User: Which surface of the target does this binder cover? The target is a DUF3805 domain-containing protein from Bacteroidales, and the design is a 73-residue minibinder.

Target: MSKYTIHLDLPGGWEKEESTYTEVDGTDVTHIECHLPDDVAKKDLAVVDIYSGLMPSDTTAADEALANYADIVGFDETDPEDFDPIIEWPFAGKKAYGFEALCEDDSPMRLMCIEIKKGILCIMSICAQNDEKLIETIKLVERNLRYKAEE

Starting binder: QPRFNRDLEELIERLANFISRLINYLKKRGVDVDEFRAAVERILEMEDPRKAVQELLPILRVLLDMVQEVKKR

Advisor: The binder's first and third helices cover a target helix around Leu66 and Ala70, plus the acidic loop carrying Glu81 and Phe83. Its N-terminal tail reaches the target's sheet near Tyr51. All structures and binding outcomes here are computed, not measured. Each mutant is compared with the parent, the best design so far.

User: In the binder's tail, Phe4 makes a backbone hydrogen bond to target Glu23 and rests against sheet residues including Tyr51 and Ile123. Can the Phe4Pro mutant out-bind the starting design in the predictions?

Advisor: Yes, it can, and it becomes the parent. Pro4 has no stable contact, so the predicted gain may reflect a stiffer tail or new packing elsewhere, such as binder Phe18 against target Pro80.

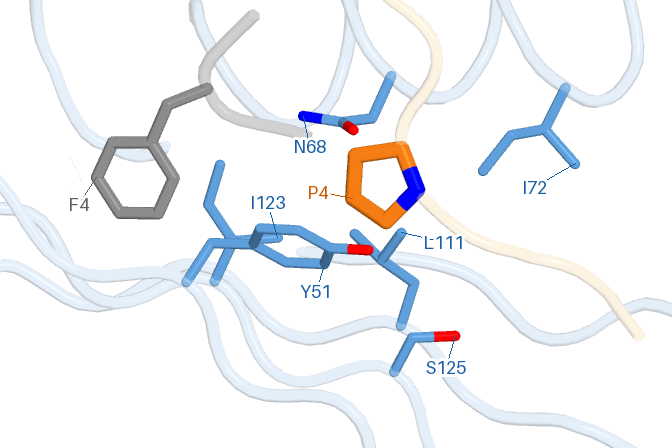
Phe4Pro, with the old side chain (gray) overlaid on the new (orange), near target Tyr51, Asn68 and Ile123 (blue). Throughout, dashed lines are the polar contacts of just the one model drawn; the discussion ignores those that don't recur across predictions.

User: The tail's Arg6 forms a salt bridge with target Asp71. Any binding benefit from Arg6Met?

Advisor: Yes, a predicted benefit, and it is kept. Met6 lies against target Asn68 and Asp71 while binder Arg3 takes over the salt bridge, so the tail probably gains packing at little cost.

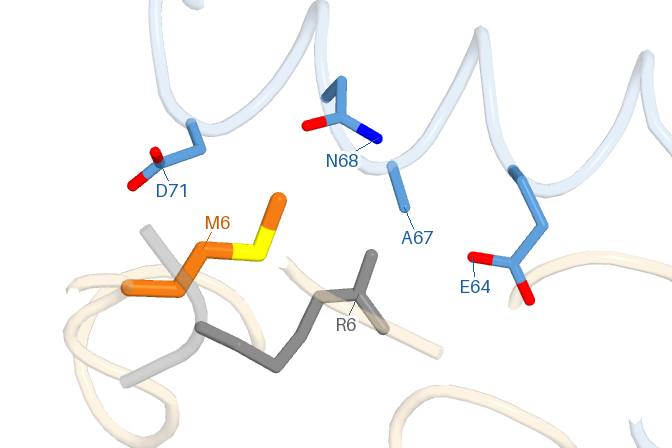
Arg6Met beside target Ala67, Asn68 and Asp71.

User: Binder Gln1 makes a backbone hydrogen bond to target Glu64, and binder Arg3 engages target Tyr51, Asn68, Asp71, Ile72 and Ile123. Does the Gln1Ser+Arg3Lys mutant bind less well than the parent?

Advisor: No, it is predicted to bind about as well, and the parent stays. Ser1 only grazes the sheet, while Lys3 keeps target Tyr51 and Asn68. The lost contacts seem dispensable or compensated here.

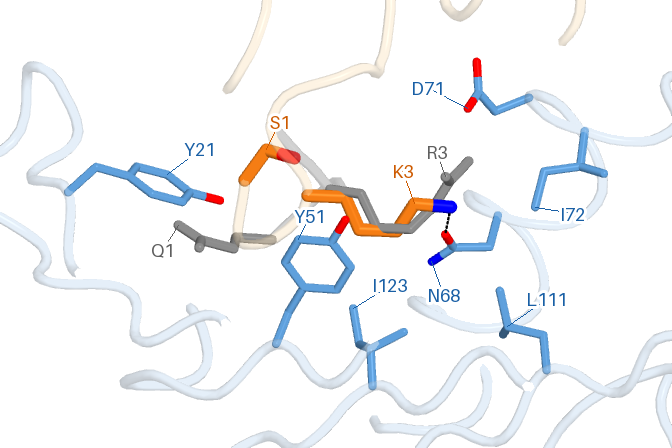
Gln1Ser+Arg3Lys near target Tyr21, Tyr51 and Asn68.

User: Arg14, in the binder's first helix, hydrogen-bonds to the backbone of target Ala70 and Asp71 and touches Phe75. Does Arg14Ile impair binding?

Advisor: Yes, predicted binding is impaired. Ile14 meets target Ala70 and Phe75, but its side chain cannot hydrogen-bond, a plausible cost. The tail also loses some contacts.

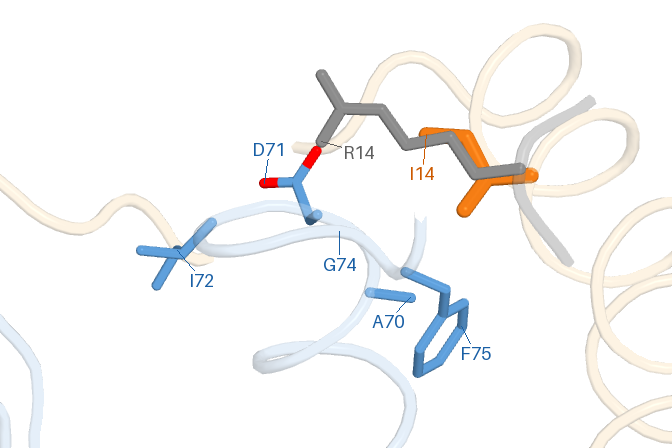
Arg14Ile beside target Ala70, Asp71 and Phe75.

User: Binder Arg3 still pairs with target Asp71, and Gln54, in the binder's third helix, touches target Pro56. Is the binder worse after Arg3Lys+Gln54Lys?

Advisor: Yes, it is predicted to bind worse. Lys54 keeps its neighbour, but Lys3 merely brushes target Tyr21 and Tyr51. A looser tail may be responsible, though neither mutation is isolated.

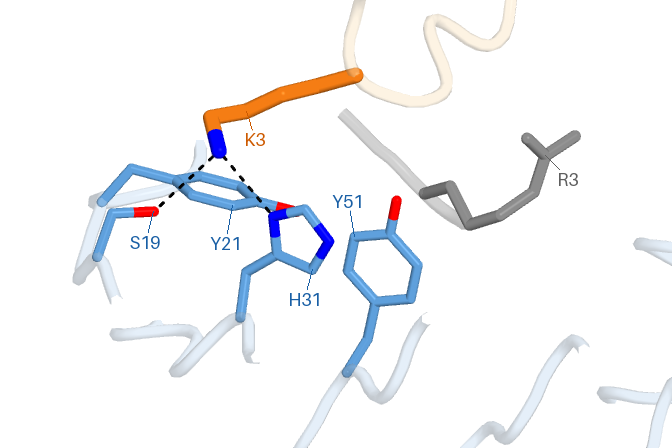
Arg3Lys, old binder overlaid on the new pose, near target Tyr21 and Tyr51.

User: Leu22, in the binder's first helix, touches target Pro80, and Leu60, in its third, touches target Leu66. If Leu22Ile+Leu60Ala were the only difference from the parent, would binding remain the same?

Advisor: No, it is expected to increase, and both mutations carry forward. Ile22 meets target Phe83, and Ala60 still touches target Leu66. The binder shifts, bringing its Phe18 onto target Leu66 and its Arg14 into a salt bridge with target Asp71. The reshaped face may seat better.

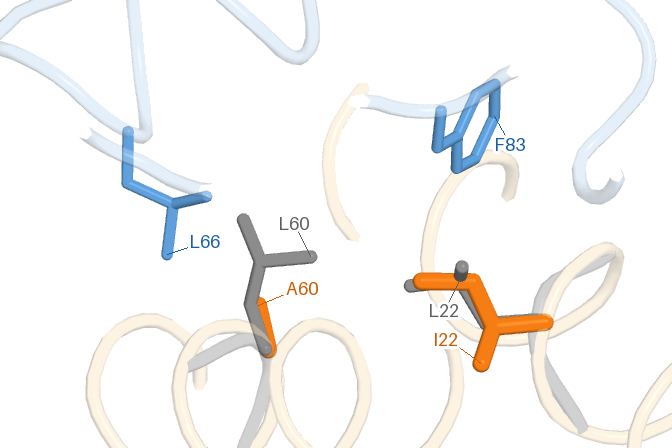
Leu22Ile+Leu60Ala, old binder overlaid on the new pose, with target Leu66 and Phe83.

User: Phe18, in the binder's first helix, now sits among target Leu66, Tyr69, Ala70, Val73 and Phe83. Val67, in its third, skims target Pro80. Can Phe18Leu+Val67Met out-bind the parent?

Advisor: No, it is predicted to fall far short. Met67 reaches target Pro80 and Phe83, but Leu18 retains only target Ala70 and Phe83. Leucine probably underfills this hydrophobic pocket, although methionine may share the blame.

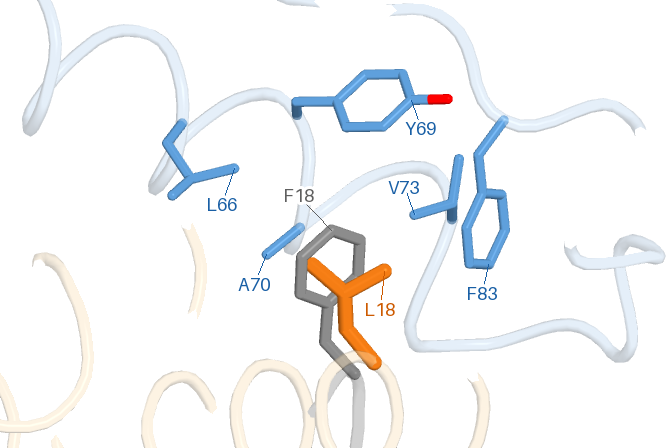
Phe18Leu among target Leu66, Tyr69, Ala70, Val73 and Phe83.

User: Binder Arg3 now hardly reaches target Asn68. Tyr25, in the binder's first helix, lies against target Pro80 and Glu81, hydrogen-bonding to the latter. Any binding benefit from Arg3Lys+Tyr25Trp?

Advisor: Yes, a predicted benefit, making this the parent. Lys3 forms a backbone hydrogen bond to target Asn68, and Trp25 preserves the tyrosine's contacts. Either the tail's bond or the broader ring could help.

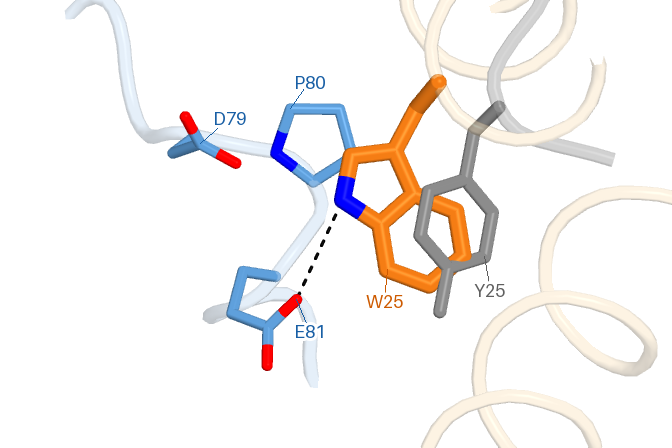
Tyr25Trp beside target Asp79, Pro80 and Glu81.

User: The tail's Asn5 rests on target Glu23, and binder Gln54 grazes target Asp58. Does the Asn5Pro+Gln54Lys mutant bind less well?

Advisor: Yes, less well, as modelled. Lys54 gains a salt bridge to target Asp58, but Pro5 has no lasting contact. Another proline may restrict the tail too much.

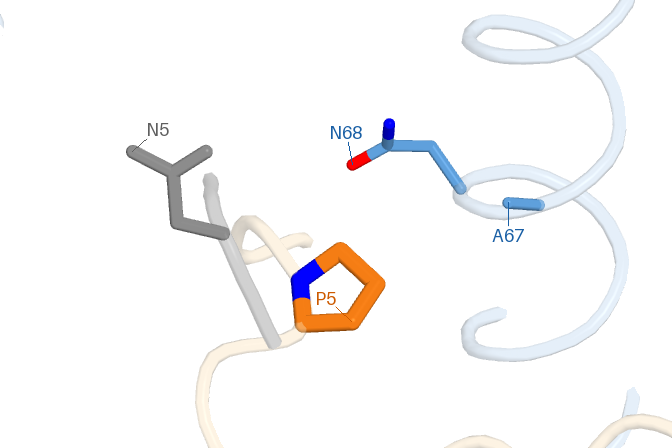
Asn5Pro, old binder overlaid on the new pose, near target Ala67 and Asn68.

User: With its Asn5 on target Glu23 and its Phe18 in the pocket beforehand, is the binder worse after Asn5His+Phe18His?

Advisor: Yes, predicted binding is far worse. The pose changes, His5 only brushes target Asp71, and His18 lies against target Phe75 and Phe83. A smaller, polar ring likely suits the pocket poorly.

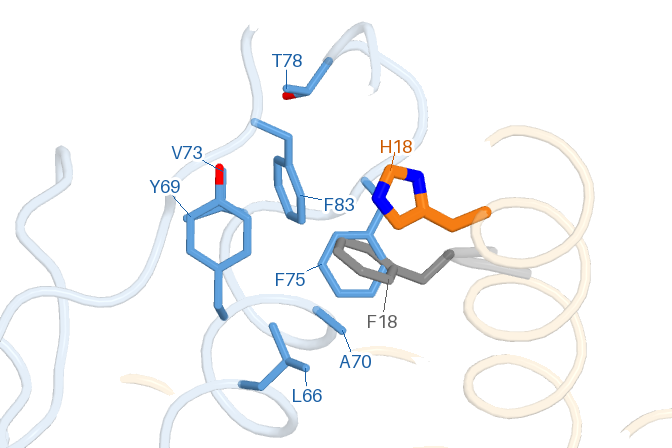
Phe18His with target Leu66, Tyr69, Phe75 and Phe83.

User: In the binder's third helix, Gln54 skims target Asp58, while Gln68 hydrogen-bonds to target Phe83's backbone and touches Pro85. Does Gln54Lys+Gln68Glu impair binding?

Advisor: Yes, computed binding is severely impaired. Lys54 pairs with target Asp58, but Glu68 keeps only target Pro85. Glutamate cannot donate a hydrogen bond as glutamine does, and it brings negative charge to an acidic loop, which may explain the drop.

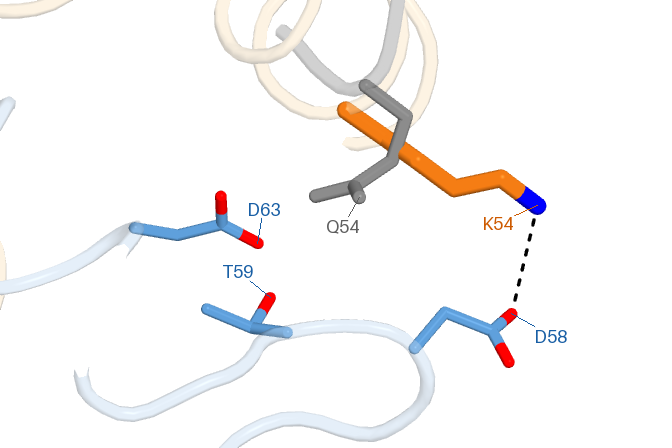
Gln54Lys near target Asp58, Thr59 and Asp63.

User: Binder Phe18 occupies the pocket, and binder Ile22 touches target Phe83. If Phe18Trp+Ile22Met were the only difference, would binding remain the same?

Advisor: No, it is predicted to decrease sharply. The binder moves, with Trp18 against the target loop from Phe75 to Phe83 and Met22 on target Pro80. Leaving the pocket is the likely cost.

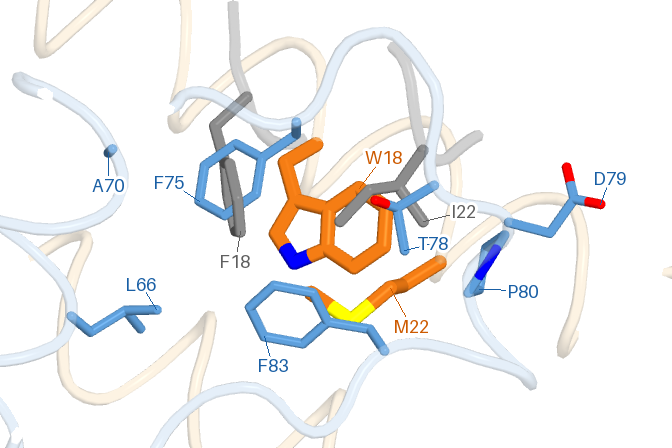
Phe18Trp+Ile22Met with target Phe75, Pro80 and Phe83.

User: Lys71, late in the binder's third helix, touches target Glu81 and hydrogen-bonds to the backbone there and at Phe83. Can Lys71Trp out-bind the parent?

Advisor: No, it falls far short in the prediction. Trp71 still touches target Glu81, but the bonds vanish and the pose shifts. Lysine's amino group appears to pin this loop.

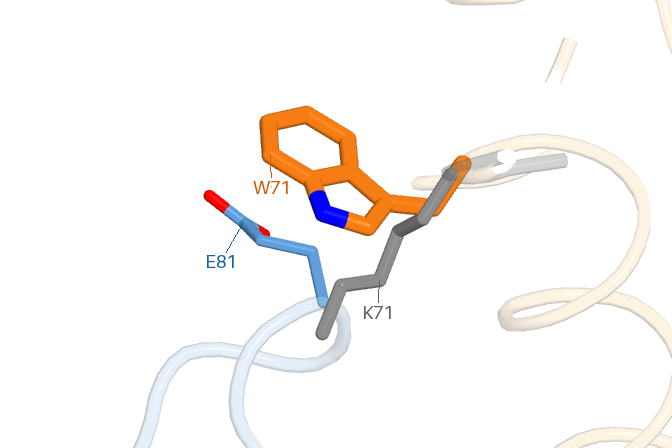
Lys71Trp, old binder overlaid on the new pose, beside target Glu81.

User: Any binding benefit from Phe18Val+Lys71Leu, which replaces both the binder's pocket residue and that loop-binding lysine?

Advisor: None. It's a large predicted liability. In an altered pose, Val18 touches target Phe75 and Phe83, and Leu71 meets target Glu81 without hydrogen bonding. Both mutations probably contribute.

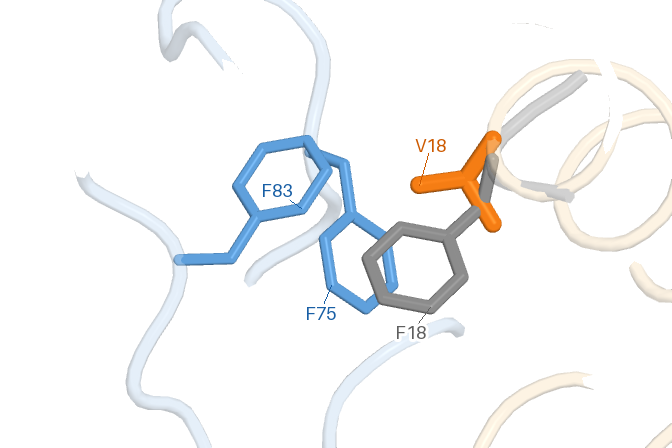
Phe18Val, old binder overlaid on the new pose, with target Phe75 and Phe83.

User: Binder Gln54 grazes target Asp58, and Arg61, on the same binder helix, grazes target Ala62, Asp63 and Leu66. Does Gln54Lys+Arg61Ser bind less well?

Advisor: No, it is expected to bind about as well, so the parent stands. Lys54 and Ser61 only skim target Asp58 and Leu66, respectively, suggesting that neither position bears much load here.

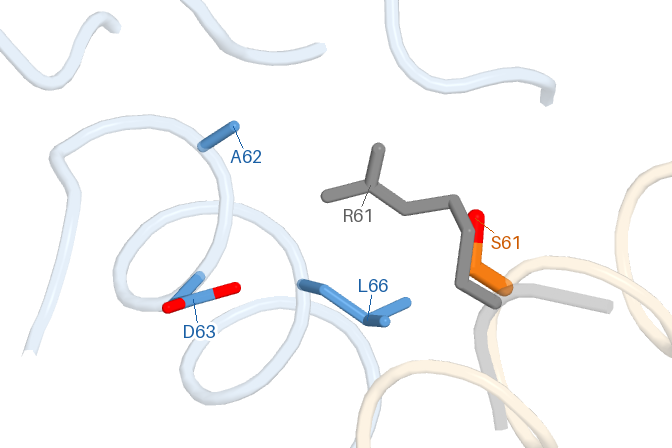
Arg61Ser near target Ala62, Asp63 and Leu66.

User: In the binder's first helix, Arg21 hydrogen-bonds to the backbone of target Val73, Glu77 and Thr78, while Arg29 pairs with target Glu81. Is the binder worse after Arg21Lys+Arg29Glu?

Advisor: Yes, it binds worse, as modelled. Lys21 still bonds to the backbone and adds a salt bridge to target Asp76, but Glu29 has no stable partner. Reversing a charge beside the acidic loop is a plausible cause.

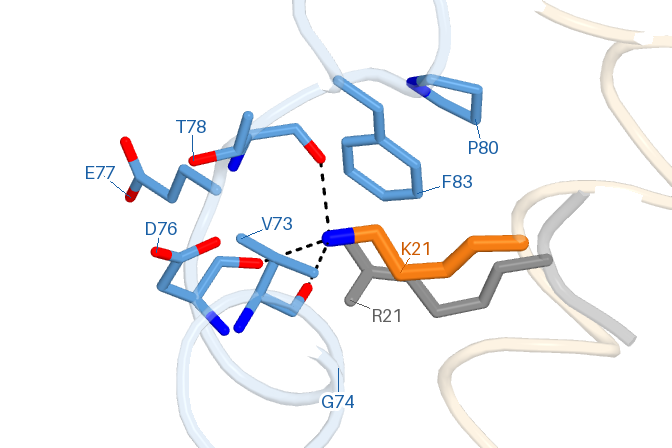
Arg21Lys with target Val73, Asp76, Glu77 and Thr78.

User: Binder Arg14 has its salt bridge to target Asp71, while Val53, in the binder's third helix, makes no consistent contact. Does Arg14Ile+Val53Ala impair binding?

Advisor: No, it improves predicted binding, and both are kept. Ile14 rests on target Ala70 and Asp71, and binder Met6 and Leu64 gain packing. Ala53 stays uninvolved at the interface. Since Arg14Ile alone hurts an earlier parent, the changed background or Val53Ala may make the difference; the contacts cannot say which.

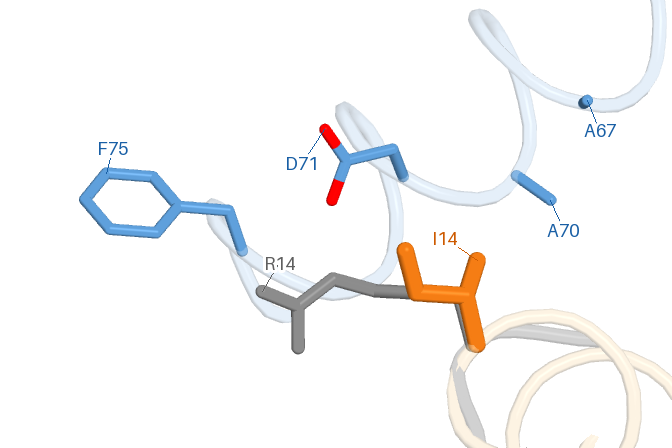
Arg14Ile beside target Ala67, Ala70 and Asp71.

User: Binder Phe18 still sits among target Leu66, Tyr69, Ala70, Val73 and Phe83. If Phe18Trp were the only difference, would binding remain the same?

Advisor: No, it is predicted to decrease. Trp18 keeps the same neighbours, so its contacts don't explain the loss. Its bulk may disturb the fit nearby, where binder Trp25 loses its hydrogen bond to target Glu81.

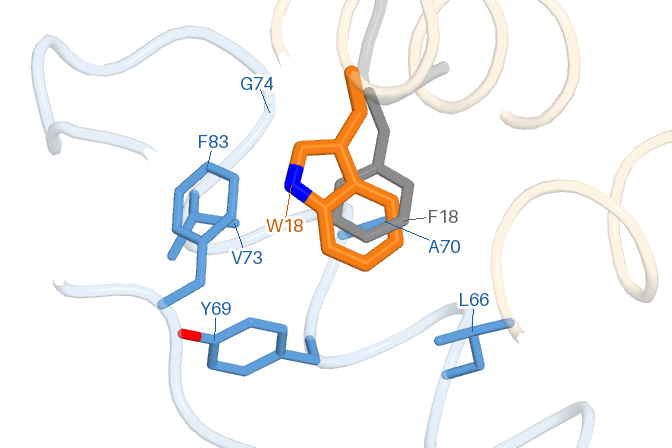
Phe18Trp among target Leu66, Tyr69, Ala70, Val73 and Phe83.

User: Which design is best overall?

Advisor: The one carrying Arg3Lys+Phe4Pro+Arg6Met+Arg14Ile+Leu22Ile+Tyr25Trp+Val53Ala+Leu60Ala. It is predicted to bind far better than the start, with a confidently modelled interface.

Final binder: QPKPNMDLEELIEILANFISRIINWLKKRGVDVDEFRAAVERILEMEDPRKAAQELLPIARVLLDMVQEVKKR

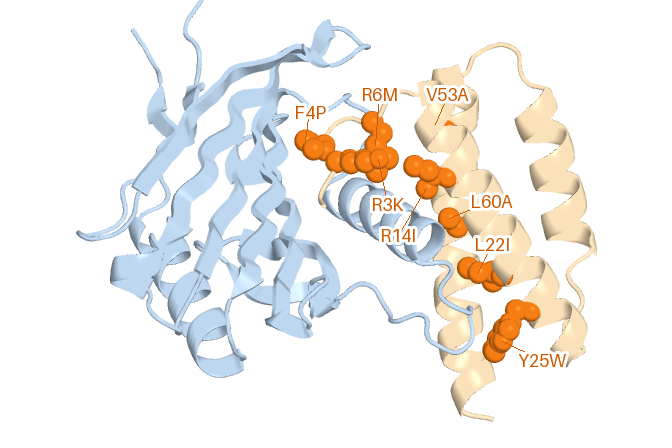
The final complex, with the target pale blue, the binder pale orange and side chains that differ from the start as orange spheres.

User: What does this target want from a binder?

Advisor: The predictions favor phenylalanine at binder position 18, filling the pocket between the target's helix and its Phe83. Every mutant with a smaller, more polar or larger residue there fares worse, though only tryptophan appears alone.

Along the target's acidic loop, they favor hydrogen-bond donors and positive charge: binder Arg21, Gln68 and Lys71 against the backbone, and binder Arg29 against target Glu81. Binder Ile22 and Trp25 supply packing alongside.

In the binder's tail, Pro4 and Met6 each bring a predicted gain. Its Lys3, Ile14, Ile22, Trp25, Ala53 and Ala60 are supported only as paired mutations, and Ile14 depends on context.

The predictions argue against a hydrophobic replacement for binder Lys71 and, less directly, against proline at binder position 5 or acidic side chains at 29 and 68, where they would face an already negative loop.